# A minibinder against an S9 family peptidase

The binder covered a patch of the S9 family peptidase from Flavobacterium where beta strands met several loops. Aromatic side chains offered nonpolar packing there, among charged residues and exposed loop backbone. All structures and changes in binding described here were computed, and none was checked by experiment.

Target sequence: MKKLTFLLFFVFAAATAQKADRTNFGSLQNIKASDYAVTFTSNFSKTGGSNEPFKMVFINTITGKTNEVVLAEKTNIRKVHTDIEANFLGSKFVVVECYSEVEKRLPKASGFVSKLYLISLNDFKVTPISTEDFSLKNWQINTKTNKIVFIEQENGMKDLSGEVQKIMVFDLDNGTKREVFSNN

Starting binder, 90 residues: KTLTVTIKEISDDRVKVELKYEDDEYKDAMIMEIPKSAVDEDFLELLEDMLKEFQNDDFDFDSFIKFQRKFINYLFVLKGVDAEIEFRNI

Backbone model:
């Protein structure tokens, strides 16, 4: 009786630990004109989602050293843009499109917004490009002018006039952004 | 409270899946434009899990957001599909 009970406990413990501890790597990409490749990790299972934040892993292909980057909490990576022929503050970088859960919910707001982040390969610092409380609609990078132009929409309506949208420009030379146009 | 799932073919190889949630406080929809091949057995199992959980009295907007996160992870992490997602307050 004691030996049988002990054996069953080992089997359950091992099975549970194995399922909970595994991680998966997402798509591996070289970052153009740099020493780095990047992937991301998740413990997402086939039948369920993960509640843990995505962790990006930058790999220096010369040294083998890694740098782990966590975006904002409750943020899911959609795409990492690794072929950018521009510099942010003089350094190479990636742009990350993601979906983030909304912390503050305006009336009739969606639970998720689209966001744009920049990660510098100099220091792996995360810089938000899109605006808090707005959802990214689209974006383009202009490598000739070293700018990112994007359109974003307020998440929710404060009144019956509809959602506020604005056209923004992010300056890659100094890390500032400004509104160029609004339908407000 | 209501939860509506709509699947519509939009071309030979793509479908649009709309998940729409509404209660007294919130309205939200997640609209996924995805390849037909992405609507596989595992995708449908995830939909079924959401619909089963919706039958519980305590399913709320946070529950809906949890499933939206699961669909995002399924599409982009596990499948790596060419998908577009729109979030709308209807």
């Amino acid at each position: 009786m004691k030996k049988l009970t002990f054996l069953l406990f080992f089997v359950f413990a091992a099975a549970t630990a194995q399922k909970a501890d595994r991680t998966n790597f997402g798509s591996l990409q070289n970052i153009k004109a740099s020493d780095y490749a990047v992937t991301f990790t998740s413990n997402f299972s086939k039948t369920g989602g993960s509640n843990e934040p995505f962790k990006m892993v930058f790999i220096n292909t010369i040294t083998g050293k890694t740098n782990e980057v966590v975006l904002a909490e409750k943020t899911n990576i959609r795409k990492v843009h690794t072929d950018i022929e521009a510099n942010f503050l003089g350094s190479k970088f990636v742009v990350v499109e993601c979906y983030s859960e909304v912390e503050k919910r305006l009336p009739k707001a969606s639970g998720f917004v689209s966001k744009l982040y920049l990660i510098s390969l100099n220091d792996f610092k995360v810089t938000p490009i899109s605006t808090e409380d707005f959802s990214l609609k689209n974006w383009q990078i202009n490598t000739k002018t070293n700018k990112i132009v994007f359109i974003e929409q307020e998440n929710g309506m404060k009144d019956l006039s509809g959602e506020v949208q604005k056209i923004m420009v992010f300056d890659l030379d100094n890390g500032t952004k400004r509104e160029v146009f609004s339908n407000n | 409270k209501t939860l509506t799932v709509t699947i519509k073919e939009i071309s030979d190889d793509r479908v649009k899946v709309e998940l729409k949630y509404e209660d007294d406080e919130y309205k939200d929809a997640m609209i996924m434009e995805i390849p037909k091949s992405a609507v596989d057995e595992d995708f449908l199992e995830l939909l079924e899990d959401m619909l089963k959980e919706f039958q519980n009295d305590d399913f709320d907007f946070d529950s809906f957001i949890k499933f939206q996160r699961k669909f995002i992870n399924y599409l982009f992490v596990l499948k790596g599909v060419d998908a577009e997602i729109e979030f709308r307050n209807i």

The binder's second helix supplied most of the starting interface, lying across the target's Phe40, Phe54, Tyr99 and Phe112. In each round, a script made one mutation in the parent sequence, meaning the best binder so far.

## The helices and the target's aromatic surface

Round 1 changed Ile65 to Leu in the binder's second helix, where isoleucine rested against the target's Glu101, Gly111 and Phe112. The modelled interface was plausibly as stable as before, and the parent sequence was kept. Leucine held those partners and also reached the target's Arg105, suggesting that either branched hydrocarbon could fill this space.

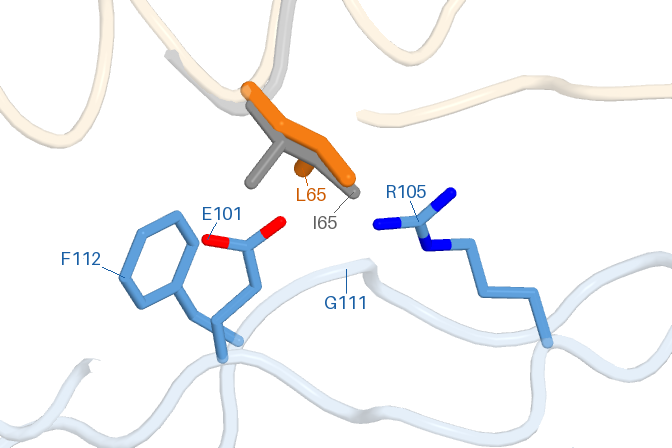
Ile65 to Leu, with the old side chain gray, the new one orange, and target residues Glu101, Arg105, Gly111 and Phe112 blue. Dashes in these pictures mark polar contacts in a single prediction; a bond that most other predictions lack is treated as absent in the text.

Round 2 changed Asp42 to Thr in the first helix, replacing an aspartate that formed a salt bridge with the target's Lys46. The variant was predicted to keep about the same affinity and was not adopted. Threonine lay against the target's Phe44, while binder Leu78 gained contact with target Asn24. Either the salt bridge contributed little or the new packing may have offset its loss.

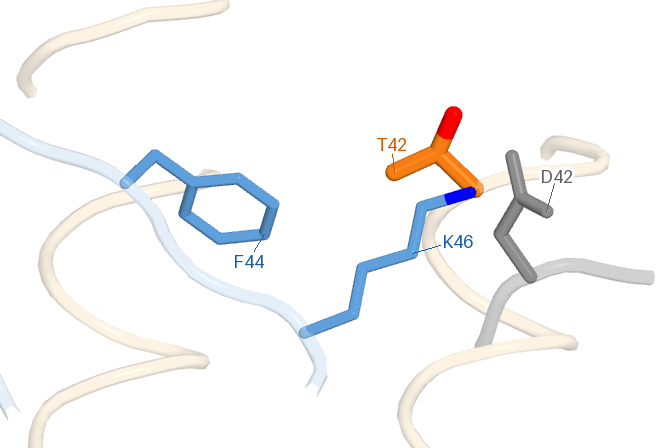
Asp42 to Thr beside the target's Phe44 and Lys46.

Round 3 changed Phe76 to Tyr in the second helix, where the ring leaned on the target's Arg78 and Tyr99. Per the model, recognition probably remained intact, and Phe76 stayed. Tyrosine kept only the Arg78 contact. Nearby, a backbone hydrogen bond from binder Ala83 to target Arg78 gave way to one from binder Ile85 to target Tyr99, perhaps an even exchange.

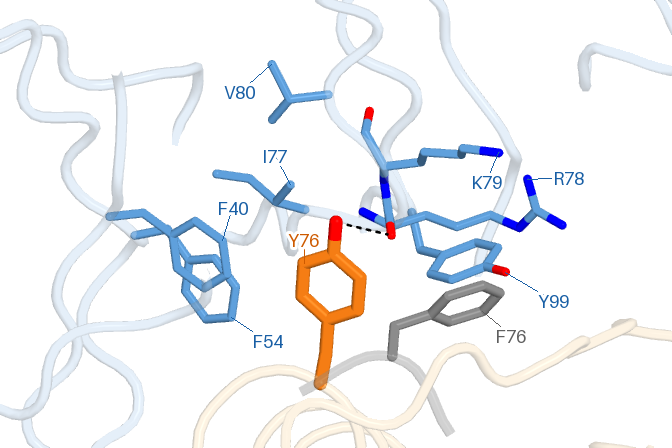
Phe76 to Tyr among the target's Phe40, Phe54, Arg78 and Tyr99.

Round 4 changed Phe61 to Tyr in the same helix, where phenylalanine touched the target's Arg105 and Gly111. The computed interface was plausibly far more stable, and Tyr61 entered the parent sequence. The ring stayed against Arg105, and the residue now hydrogen-bonded to the Gly111 backbone. Binder Tyr26, Asp62 and Arg69 gained packing, although binder Asp28 lost its hydrogen bond to target Ser110. The hydroxyl likely helped by adding a polar attachment to the loop without sacrificing the ring.

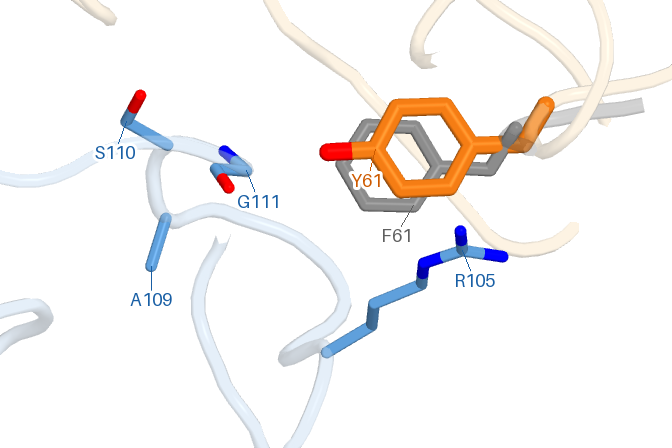
Phe61 to Tyr with the target's Arg105, Ala109, Ser110 and Gly111.

Round 5 changed Gln68 to Asn, shortening a second-helix side chain that lay on the target's Phe112. The variant was expected to lose affinity and was set aside. Asparagine still touched Phe112, but packing of binder Asp62 on target Arg105 and binder Arg69 on target Lys74 disappeared, while Arg69 gained a hydrogen bond to target Asn51. Asparagine's shorter reach and lower helix propensity may have unsettled its neighbours.

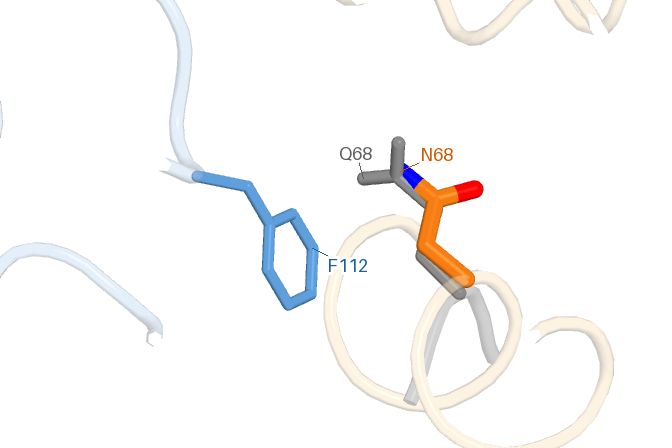
Gln68 to Asn next to the target's Phe112.

Round 6 changed Glu45 to Asp in the first helix, where glutamate had no persistent target contact. According to the model, this probably impaired recognition, so Glu45 remained. Aspartate formed a salt bridge with the target's Lys46, which did not explain the decline. Its poorer fit to helical geometry was one possible cost.

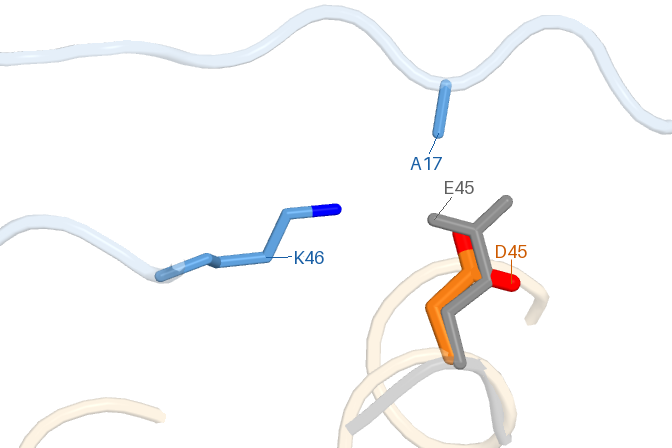
Glu45 to Asp near the target's Ala17 and Lys46, with the old binder overlaid on the new pose.

## The binder's strands and second helix

Round 7 changed Phe87 to Tyr in the fourth strand, where the ring nestled against the target's Tyr99 and Phe112. The predicted interface was plausibly far less stable, and the mutation was dropped. No reliable binding pose emerged, leaving the cause uncertain. A hydroxyl may have been hard to accommodate among those aromatic rings.

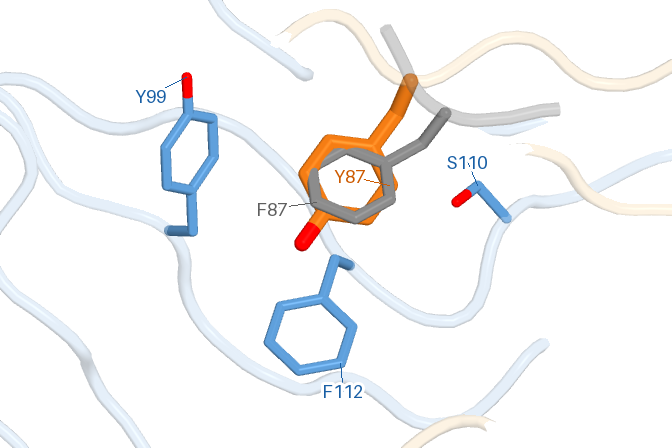
Phe87 to Tyr with the target's Tyr99, Ser110 and Phe112.

Round 8 changed Phe76 to Asp, replacing the ring that met the target's Arg78 and Tyr99. The variant was predicted to lose affinity and was not retained. Aspartate only grazed the target's Phe40, Phe54, Asn76 and Ile77, and binder Ile72 lost contact with target Tyr99. No salt bridge to Arg78 appeared. Since tyrosine had been tolerated, the site seemed to favor aromatic bulk over a small charged group.

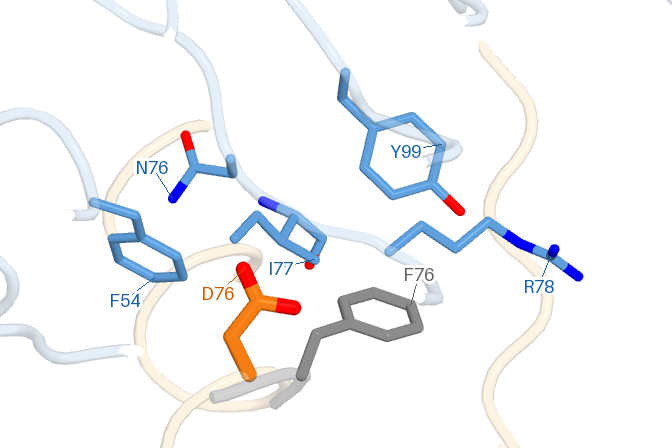
Phe76 to Asp among the target's Phe54, Asn76, Ile77, Arg78 and Tyr99.

Round 9 changed Asp28 to Lys in the third strand, where aspartate hydrogen-bonded to the backbone of the target's Gly111. Per the model, recognition probably improved greatly, and Lys28 joined Tyr61 in the parent sequence. Lysine hydrogen-bonded to the target backbone at Leu106, Pro107 and Ala109. New hydrogen bonds also linked binder Tyr26 to the backbone of target Arg105, and the backbone of binder Phe87 to target Ser110. The long side chain likely brought its ammonium group to carbonyl oxygens that a carboxylate could not satisfy.

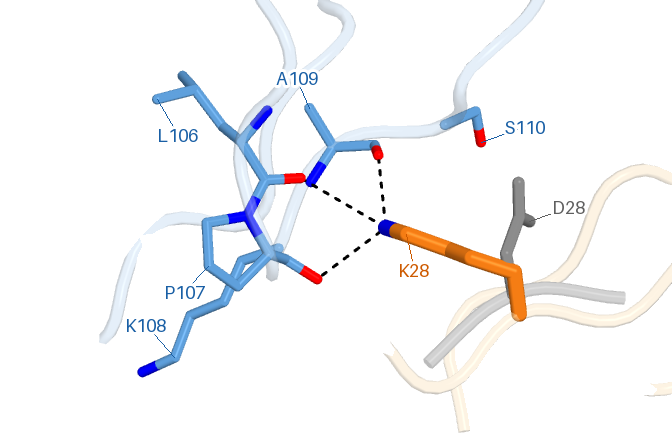
Asp28 to Lys beside the target's Leu106 through Ser110, with the old binder overlaid on the new pose.

Round 10 changed Val77 to Thr in the second helix, where valine sat against the target's Phe40 and Phe54. The modelled interface was plausibly much less stable, so valine stayed. Threonine touched the same rings, but the backbones of binder Ile85 and Phe87 lost their hydrogen bonds to target Tyr99 and Ser110. With shape nearly conserved, burying a hydroxyl against nonpolar rings was a likely penalty.

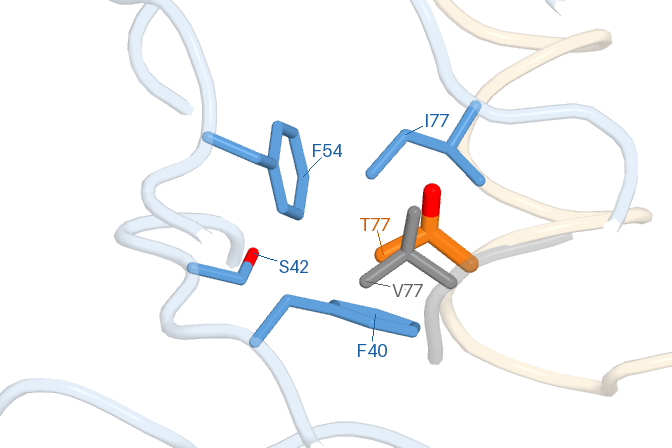
Val77 to Thr with the target's Phe40, Ser42, Phe54 and Ile77.

Round 11 changed Val77 to Gly, removing the side chain that met the target's Phe40 and Phe54. Computed affinity fell, and the parent sequence stood. Glycine made only glancing contact with those rings and target Gly26, the pose shifted, and binder Arg69 came away from target Phe112. Together with threonine, this suggested a need for nonpolar filling, though glycine may also have loosened the helix.

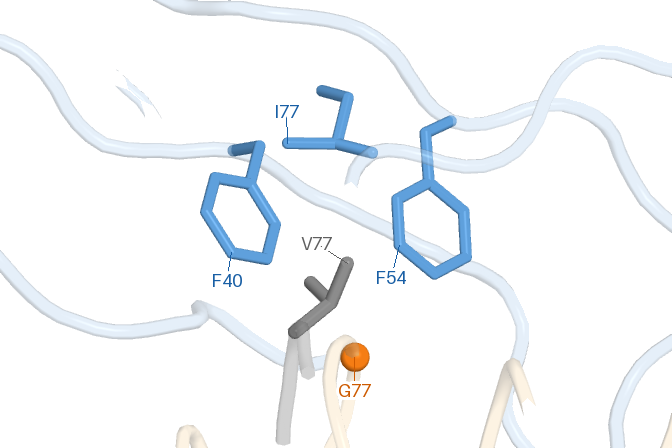
Val77 to Gly beside the target's Phe40, Phe54 and Ile77.

Round 12 again changed Phe76 to Asp, now with Lys28 present and the original ring still on the target's Arg78 and Tyr99. In the model, this probably impaired recognition severely, and it was discarded. Aspartate lay against the target's Phe40 and Phe54, while binder Val77 and Asn73 lost their respective contacts with those rings. Binder Lys28 also lost its hydrogen bond to target Leu106. A carboxylate again seemed poorly suited to these largely nonpolar surroundings.

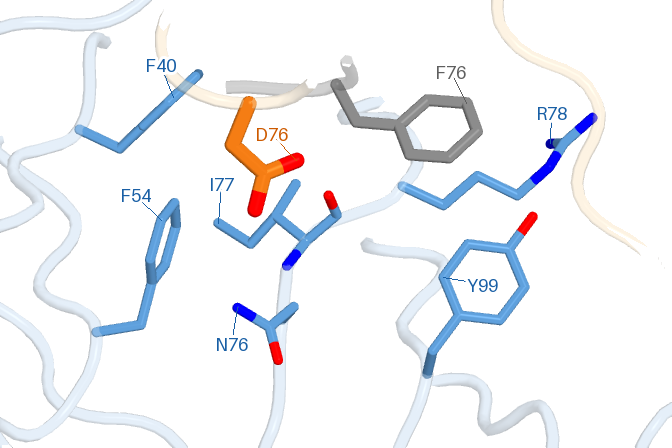
Phe76 to Asp with the target's Phe40, Phe54, Arg78 and Tyr99.

## The rim and the surface around target Tyr99

Round 13 changed Glu48 to Tyr in the first helix, where glutamate touched the target's Phe12. The predicted interface was plausibly about as stable as before, and the mutation was not carried forward. Tyrosine found no lasting partner. Binder Glu45 reached target Thr47 and binder Asp82 formed a salt bridge with target Arg78, while binder Ile65 lost packing on target Arg105 and Gly111. These changes may have cancelled out.

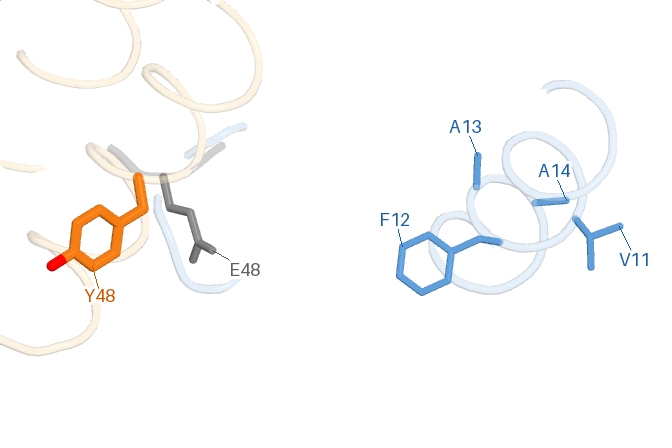
Glu48 to Tyr near the target's Val11, Phe12, Ala13 and Ala14.

Round 14 changed Phe87 to Asn. Phenylalanine had contacted the target's Tyr99 and Phe112, with its backbone hydrogen-bonded to target Ser110. The variant was expected to lose much of its affinity and was set aside. Asparagine scarcely reached Ser110 and Phe112, and binder Lys28 lost its bond to target Leu106, although binder Lys70 gained contact with target Gly48. Both asparagine and tyrosine had now fared badly here, suggesting a preference for a wholly nonpolar ring.

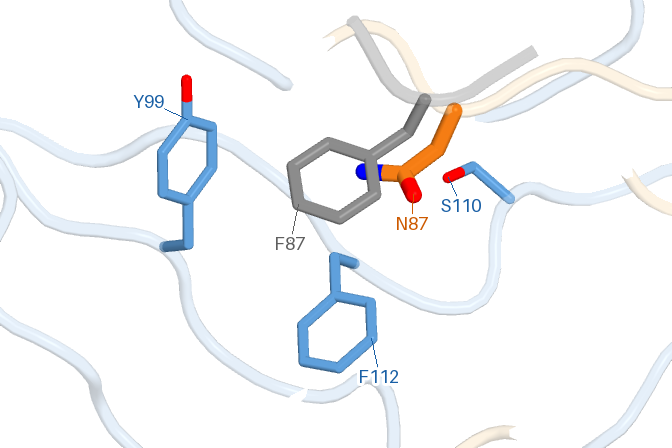
Phe87 to Asn beside the target's Tyr99, Ser110 and Phe112.

Round 15 changed Glu84 to Trp in a binder loop, where glutamate rested on the target's Arg78. Per the model, recognition probably suffered, and Glu84 was kept. Tryptophan also lay on Arg78, but binder Asn73 lost its hydrogen bond to target Asn76. Removing negative charge near arginine, or adding bulk that disturbed the fit, could have been responsible.

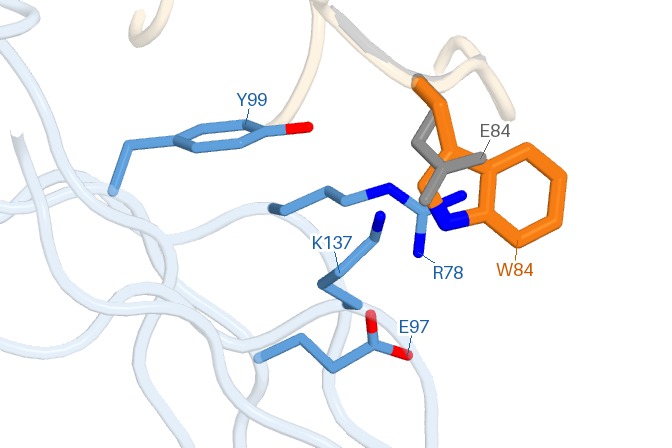
Glu84 to Trp with the target's Arg78, Glu97, Tyr99 and Lys137.

Round 16 changed Gln55 to Glu in the first helix, where glutamine only brushed the target's Lys2 and Leu4. The computed interface was plausibly as stable as before, leaving the parent sequence unchanged. Glutamate made no consistent target contact, so this position probably contributed little in either form.

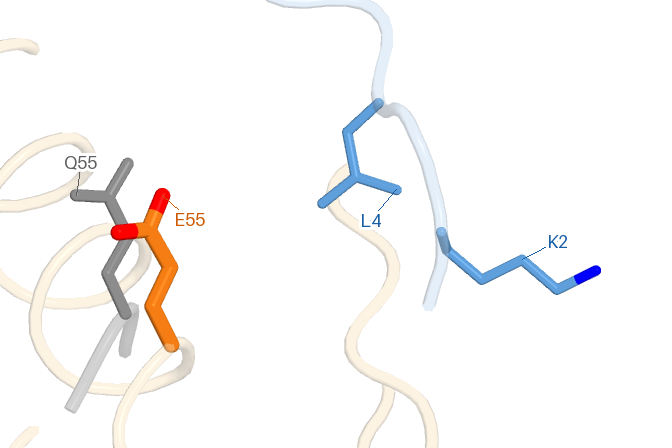
Gln55 to Glu near the target's Lys2 and Leu4.

Round 17 changed Ile72 to Met in the second helix, where isoleucine fitted against the target's Asn76, Tyr99 and Phe112. The variant was predicted to gain affinity and became the parent sequence. Methionine kept the same partners, while binder Arg69 gained packing and a hydrogen bond with target Asn76, and binder Asn73 bonded to the backbone of target Ser50. The flexible, unbranched side chain may have let these neighbours settle more favorably.

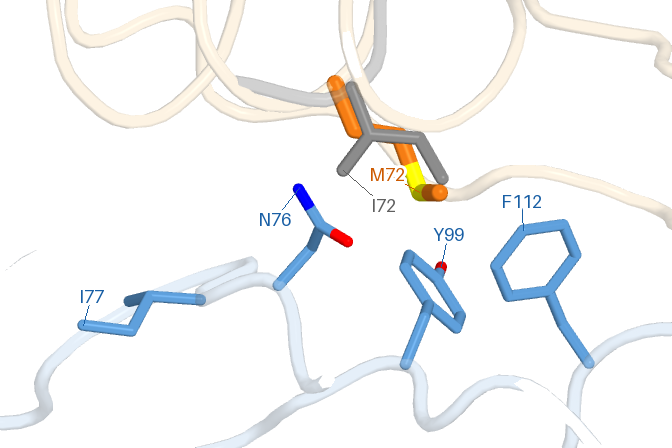
Ile72 to Met among the target's Asn76, Ile77, Tyr99 and Phe112.

## The whole interface

The best design combined Phe61 to Tyr, Asp28 to Lys and Ile72 to Met. It was predicted to bind far better than the starting design, and its interface was modelled with confidence.

Final binder: KTLTVTIKEISDDRVKVELKYEDDEYKKAMIMEIPKSAVDEDFLELLEDMLKEFQNDDFDYDSFIKFQRKFMNYLFVLKGVDAEIEFRNI

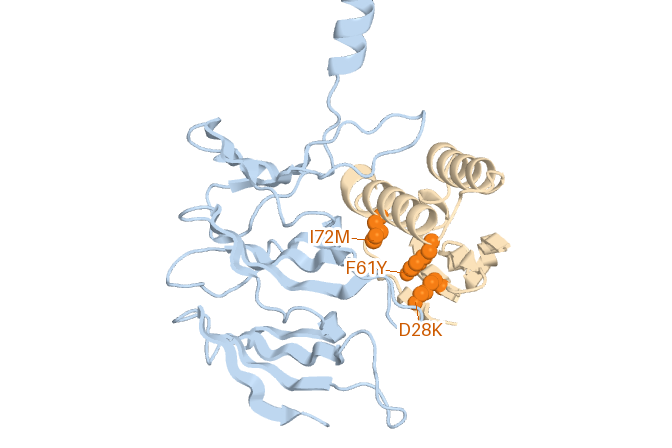
The final complex, with the target pale blue, the binder pale orange, and side chains differing from the start shown as orange spheres.

Along the target loop from Arg105 to Gly111, the predictions favored binder side chains able to donate hydrogen bonds to exposed backbone: lysine at position 28 and tyrosine at 61. In the final model Tyr61 still lay on target Arg105 but no longer showed its bond to Gly111, so that explanation remained tentative.

Against the target's aromatic surface, the predictions favored isoleucine or leucine at binder position 65, methionine at 72, an aromatic ring at 76, valine at 77 and phenylalanine at 87. Binder Asp62, Arg69 and Asn73 supplied surrounding salt bridges and hydrogen bonds, though none was mutated. Positions 42, 48 and 55 tolerated the mutations tried without benefit.

The predictions argued against shortening the binder's Gln68 or Glu45, placing tryptophan at 84 or aspartate at 76, and making position 77 or 87 more polar or stripping away its nonpolar bulk.